Side-chain edits in a minibinder against the DNA mimic protein DMP19

The starting design was a 77-residue helical minibinder that laid its first two helices against the DNA mimic protein DMP19 C-terminal domain-containing protein from Neisseriaceae. All structures and binding outcomes described here were predicted by computer rather than measured.

Target sequence: MNTPLNSKQLYHLLDYSLLRLAELDEQTAAAYNDAENTLLAYLFMDQHMEAGGLVYLIAAGNGGYVLDNPLADSLRRWGIKTTPKILDKARTLYQKHGAEIERLAEAGEDLDSLRRRFNDFEELDAEYYEICEDDFPLVSAYVRAHPQDFPALLAESAAAKQAT

Starting design: MEKIDWQELFLELRKEILEIALKSGNYDPEAFRKFIREMGREARSGKDDNEQLKIMARYLAAFLEESERNEKRRREQ

Co-folded model of the target and the binder:
């Protein structure tokens, strides 16, 4: 069993990952393993939920990355209980409405109009905002306890700190 | 009619605030997360783009003021 990260190492890893999200593309994502990409997708999802919720996330073109992938299953395997259930319900709504949301957004329909038209997402957003602060410590605890699962992000975060 | 995408601005502002906080030497990750969460919650409640931008500007100003106070305190020690 590897030594858990201390708090300084943990927060450097998480903060580096948050900054890394702005630079992610297919090529850079291929450099990370499944656990690392799970953490990145989780943080990406959380940022978009904070910005505008599920309809925004889908309208911005990110529904496939967050909802039509193994993120929920991976978080469940980490012991995260509530966020995966919300993502599963959101995936069901995304499968029903996602293409139409994306089409209307491309045609210029504003986000408030999309939210009213696709209001089934509203309860899921409210559920997420109610529990996200409960689940985030569980995600952080997994990362702290499994440093061997995040080798590239750890190495990169350490290198970025020295350069500043 | 083009819409201001304040959600994309929120994401960019979040990134800028984190970069400043990390360079300050006084970074408190729990405080940062709470601050961003509150900014997001209030901005989402705004009635139009102008109100949402004003909310985010208010939060940015509060962050910069606190950052400057912490920097001044650090220099004096």
């Amino acid at each position: 069993m590897n030594t858990p990260l201390n708090s300084k190492q943990l927060y450097h890893l998480l903060d580096y990952s948050l900054l890394r999200l702005a630079e992610l593309d297919e090529q850079t994502a291929a450099a990370y393993n499944d656990a690392e990409n799970t953490l990145l997708a989780y943080l990406f999802m959380d940022q978009h939920m904070e910005a505008g919720g599920l309809v925004y996330l889908i309208a911005a073109g990110n529904g496939g990355y967050v909802l039509d992938n193994p993120l929920a299953d991976s978080l469940r395997r980490w012991g995260i209980k509530t966020t995966p259930k919300i993502l599963d319900k959101a995936r069901t709504l995304y499968q029903k409405h996602g293409a139409e949301i994306e089409r209307l957004a491309e045609a210029g329909e504003d986000l408030d109009s999309l939210r009213r038209r696709f209001n089934d997402f509203e309860e899921l957003d409210a559920e997420y905002y109610e529990i996200c602060e409960d689940d985030f410590p569980l995600v952080s605890a997994y990362v702290r306890a499994h440093p061997q699962d995040f080798p590239a992000l750890l190495a990169e975060s350490a290198a970025a700190k020295q350069a500043t | 009619m083009e819409k201001i995408d304040w959600q994309e601005l929120f994401l960019e502002l979040r990134k800028e605030i984190l970069e400043i906080a990390l360079k300050s030497g006084n970074y408190d990750p729990e405080a940062f997360r709470k601050f961003i969460r509150e900014m997001g919650r209030e901005a989402r409640s705004g009635k139009d783009d102008n109100e949402q931008l004003k909310i985010m500007a208010r939060y940015l100003a509060a962050f910069l003021e606190e950052s400057e106070r912490n920097e001044k305190r650090r220099r004096e020690q």

On binder helix 1, Q7, F10 and L11 gathered around target A51, E8 hydrogen-bonded to target Y56, and L18 lay against target D15, L18 and L19. Loop residue Y27 hydrogen-bonded to target D15. From helix 2, R37 formed salt bridges with target D46 and E50, while R44 hydrogen-bonded to target Y129 and the E50 backbone.

Each variant was compared with its parent, the best design up to that point. Residues belong to the binder unless identified as the target's.

The first variant, Y27M with E30D and R33E, was a much poorer predicted binder. Methionine lacks the tyrosine hydroxyl, and the hydrogen bond to target D15 gave way to a backbone bond with target Y11. D30 made no lasting contact. E33 still rested on target F136, but brought negative charge to an acidic region, which may have added to the cost.

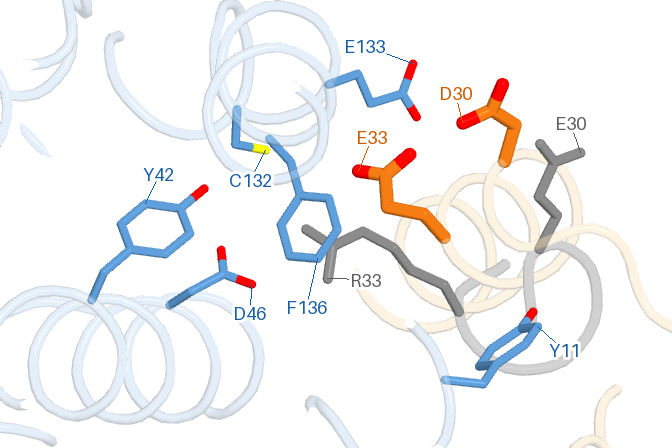
R33E and E30D near target Y11, E133 and F136, with old side chains in gray, new ones in orange and target residues in blue. Only one of the repeated predictions is pictured each time, with dashes for its possible hydrogen bonds; the description keeps to bonds found in a majority of the models.

Combining R37K and R44S also gave a much poorer predicted binder, which could not be placed reliably on the target. Lysine keeps the charge but offers fewer hydrogen-bond donors to target D46 and E50, and serine is probably too short to replace R44. Either edit could have been responsible.

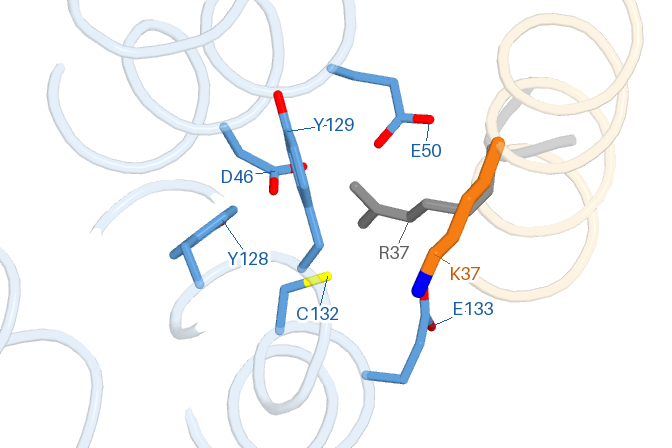
R37K beside target D46, E50 and E133.

With E8Y and R14L, the design was a far poorer predicted binder. Y8 only grazed target Y56, losing the hydrogen bond. L14 still touched target Q47 but removed a positive charge near target E50, and R37 lost its salt bridge to target D46.

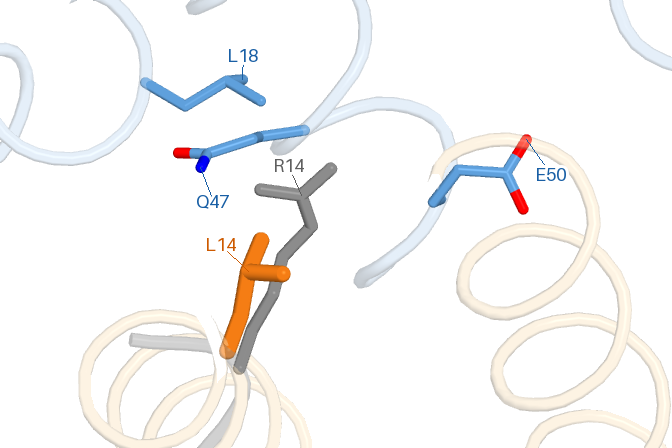
R14L among target L18, Q47 and E50.

Q7E with E8D made neither a better nor a poorer predicted binder, so the parent stayed. E7 kept its packing on target A51, Y56 and L111 and added a salt bridge to target R115, while the shorter D8 still bonded to target Y56. The loss of the hydrogen bond from R44 to target Y129 may have offset any gain.

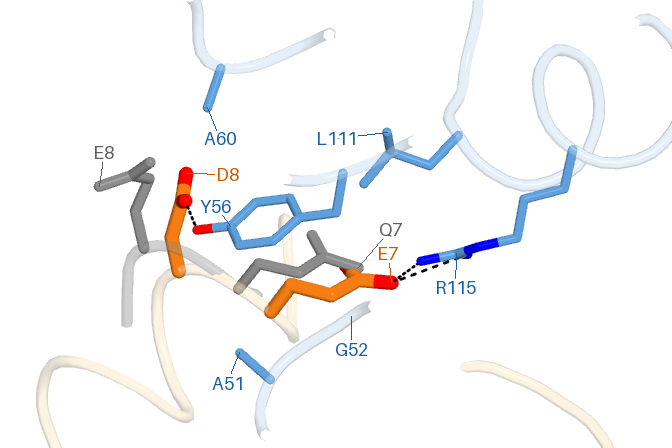
Q7E and E8D near target A51, Y56 and R115.

The pair E2K and R14K produced a better predicted binder and became the parent. Position 2 held no stable contact before or after. Where R14 had lain against target Q47, K14 packed on target L18 and formed a salt bridge with target E50. I4 also settled onto target Y56, A60 and L111. The new charge pair is a plausible cause, although E2K also made the binder more positive toward an acidic target.

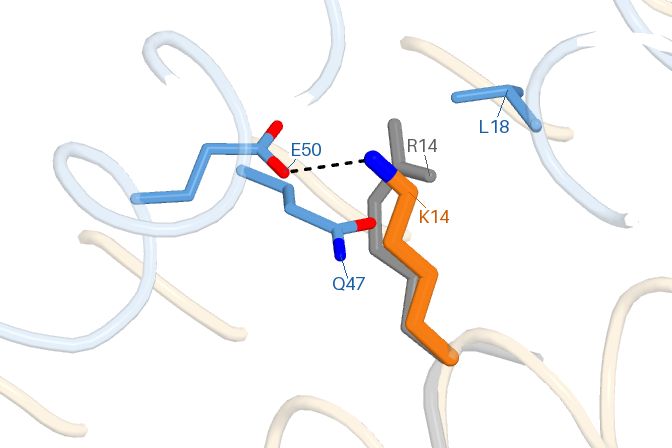
R14K with target L18, Q47 and E50.

On this parent, Q7E, S45A and E66Q yielded a much poorer predicted binder. E7 again paired with target R115, and positions 45 and 66 stayed off the interface. However, R37 lost its salt bridges to target D46 and E50, a distant change with no obvious cause.

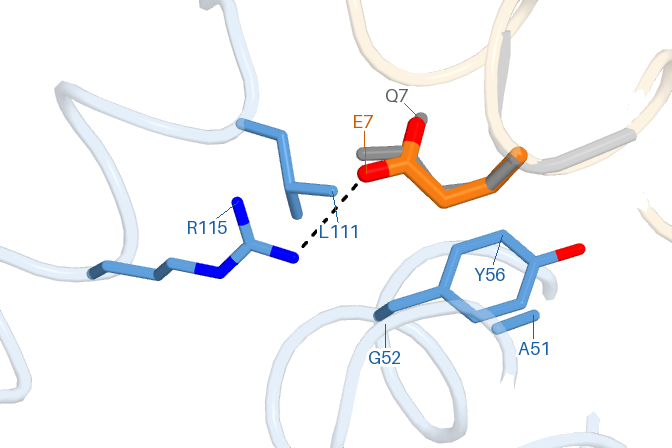
Q7E beside target A51, Y56, L111 and R115.

The variant carrying Q7E and K23E was a far poorer predicted binder. E7 reached target R115, and position 23 had no persistent contact in either form. Elsewhere, the hydrogen bond from Y27 to target D15 and the salt bridge from R37 to target D46 disappeared. Both edits made the binder more negative, which probably suited this target badly.

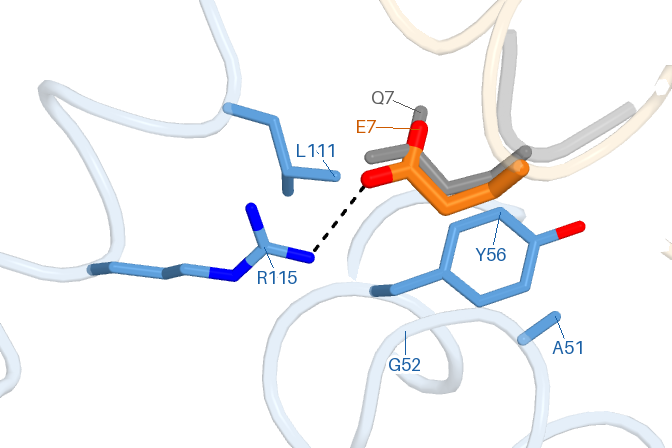
Q7E and neighbouring target residues, including Y56 and R115.

Pairing Q7E with Q52Y likewise gave a much poorer predicted binder. Position 52 remained off the interface, while K3 and I4 slipped from target D110 and L111. Q7E was never tried alone, but its salt bridge to target R115, present here too, accompanied no improvement in any combination.

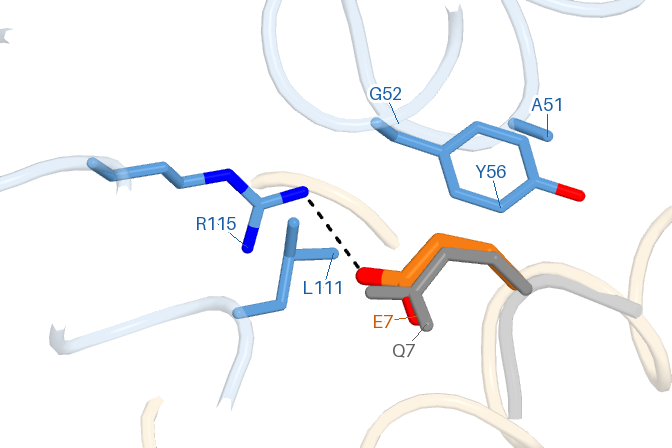
Q7E among target A51, G52, Y56, L111 and R115.

K3H, Q7W and K14N together made a far poorer predicted binder, with no dependable placement. In the parent, K3 had touched target E109 and D110, and K14 had paired with target E50. The edits removed both positive charges and put a large indole where glutamine had fitted against target A51 and Y56, so lost attraction and crowding were both possible.

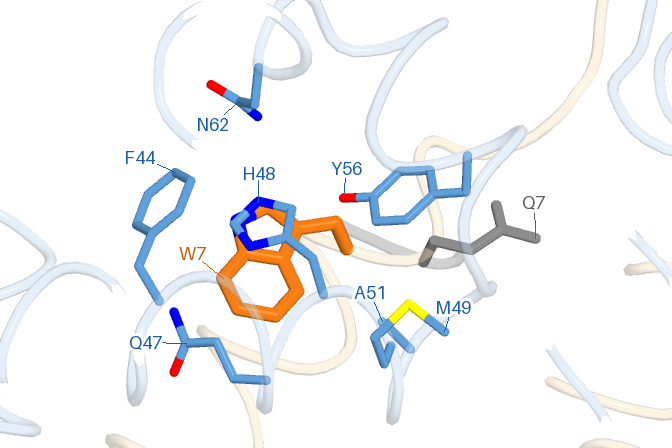
Q7W, with the variant overlaid on the earlier design's pose, near target H48, A51 and Y56.

A much poorer predicted binder came from K2Y and Y27R. Y2, like K2, found no regular partner. Arginine might have been expected to pair with target D15, yet R27 made no sustained contact, and the tyrosine's packing and hydrogen bond were lost. I4 also left target A60 and L111.

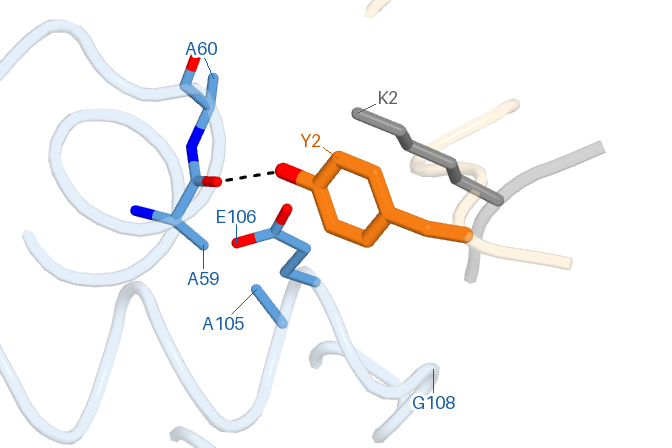
K2Y near target A59, A105 and E106.

The edits F10Y, L11I and R44Q resulted in a far poorer predicted binder. Y10 and I11 kept the earlier packing around target A51, and I11 also touched target Y56. Q44 retained the bond to the target E50 backbone but lost all contact with target Y129. That suggested a role for arginine's length, although the added hydroxyl or altered branching could also have mattered.

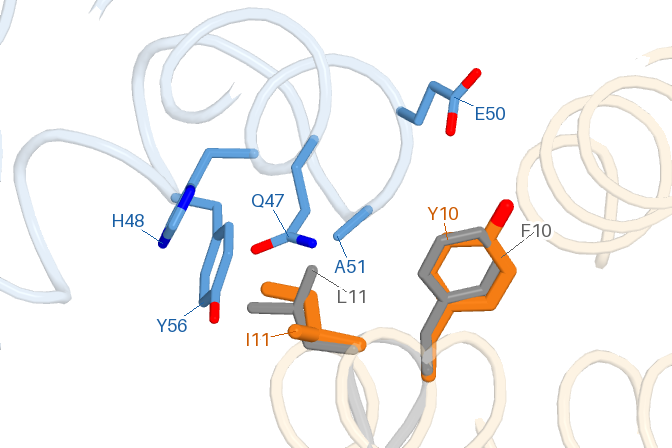
L11I and F10Y against target Q47, H48, E50, A51 and Y56.

Q7F, E8F and R33V gave a much poorer predicted binder whose position on the target was uncertain. Phenylalanine could not supply the hydrogen bond from position 8 to target Y56, and adjacent rings may have crowded that site. Valine also shortened the side chain that had rested on target F136.

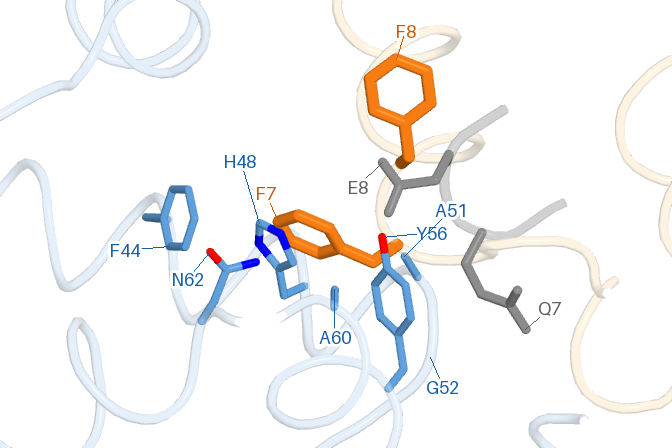
Q7F and E8F, with the variant superposed on the earlier design's pose, near target A51, Y56 and A60.

The variant with W6L, E8D and L22M was a better predicted binder, and all three edits were carried forward. W6 had only brushed target A51, L6 made no regular contact, and D8 preserved the bond to target Y56. The longer, flexible M22 kept contact with target D15 and extended to target L19. The N-terminus also engaged, with M1 forming a backbone hydrogen bond to target E106 and K2 bonding to the target A59 backbone, although I4 left target L111. No single edit could be credited.

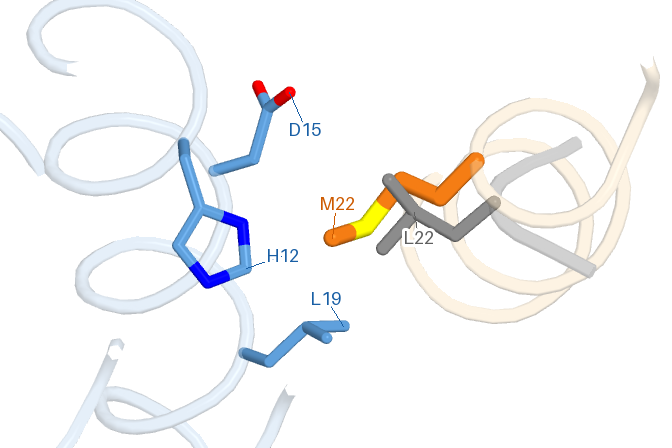
L22M beside target H12, D15 and L19.

Adding K2R, D8H and E19K made a poorer predicted binder. H8 still bonded to target Y56, and K19 still lay on target L19. R2, however, only skimmed target A59 and A105, without lysine's hydrogen bond, and M1 lost its bond to target E106. Positive charge alone seemed insufficient to hold the N-terminus.

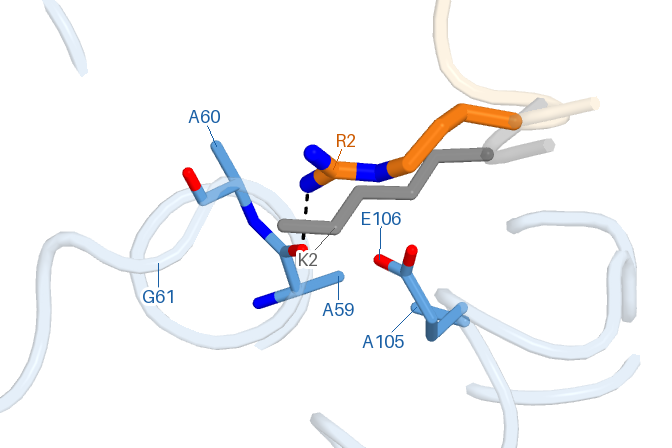
R2 from the K2R edit, near target A59, A105 and E106.

With L11E and K14Q, the design became a much poorer predicted binder. E11 kept leucine's neighbours and added a hydrogen bond to target H48, but placing a carboxylate in that packed site was probably costly. Q14 exchanged the salt bridge with target E50 for a bond to the target Q47 backbone, and the hydrogen bonds from M1 and K2 were lost.

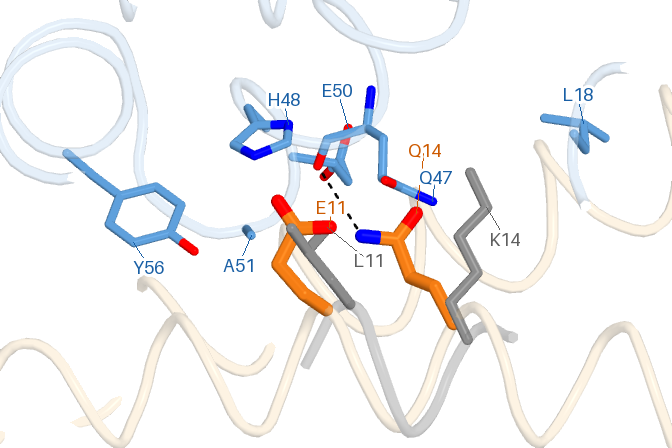
L11E and K14Q among target Q47, H48, E50 and Y56.

Q7F with R44M was a far poorer predicted binder, with no trustworthy bound arrangement. The methionine side chain could not reproduce arginine's hydrogen bonds to target E50 and Y129. As in the other variants with a ring at position 7, crowding near target A51 and Y56 was also possible.

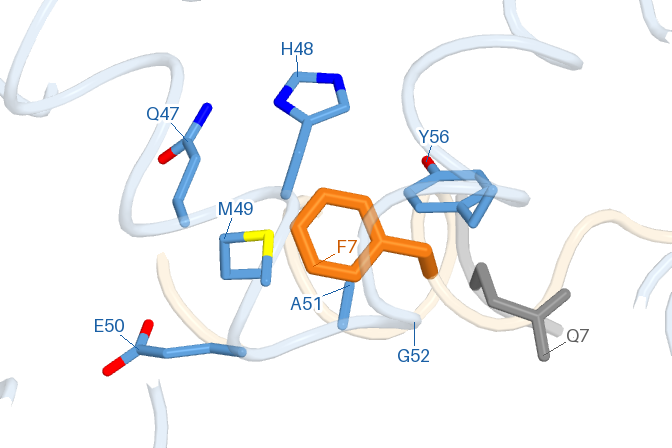
Q7F, with the variant placed on the earlier design's pose, near target A51, G52 and Y56.

The best design overall carried E2K, W6L, E8D, R14K and L22M. It was a far better predicted binder than the starting design, and its interface was modelled with confidence.

Final design: MKKIDLQDLFLELKKEILEIAMKSGNYDPEAFRKFIREMGREARSGKDDNEQLKIMARYLAAFLEESERNEKRRREQ

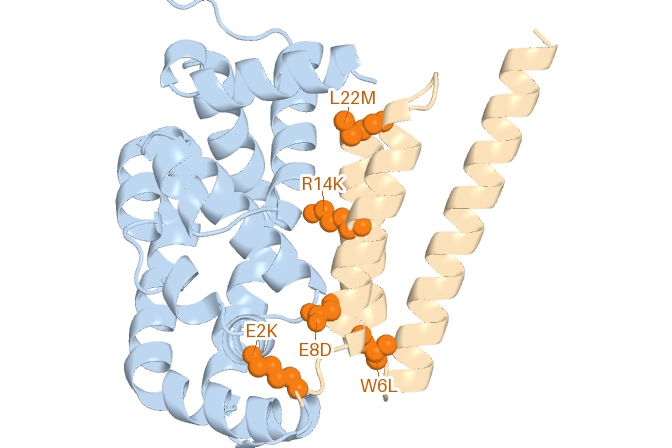
The final complex, with the target in pale blue, the binder in pale orange and side chains that differ from the start as orange spheres.

Because edits came in groups, the preferences at single positions are inferences. The predictions favored positive side chains facing the target's acidic residues: lysine at 14 for target E50, arginines at 33 and 37 around target D46, E50 and E133, and arginine at 44 for target Y129 and the E50 backbone. They favored hydrophobic F10 and L11 around target A51, with L18 and M22 beside target L19. Polar contacts were served by a carboxylate at 8 for target Y56 and tyrosine at 27 for target D15, while lysine at 2 helped hold the N-terminus near target A59 and E106. The predictions argued against aromatic rings or glutamate in place of Q7, an acid at 11, an uncharged residue at 14, and replacing Y27 or the arginines at 33, 37 and 44.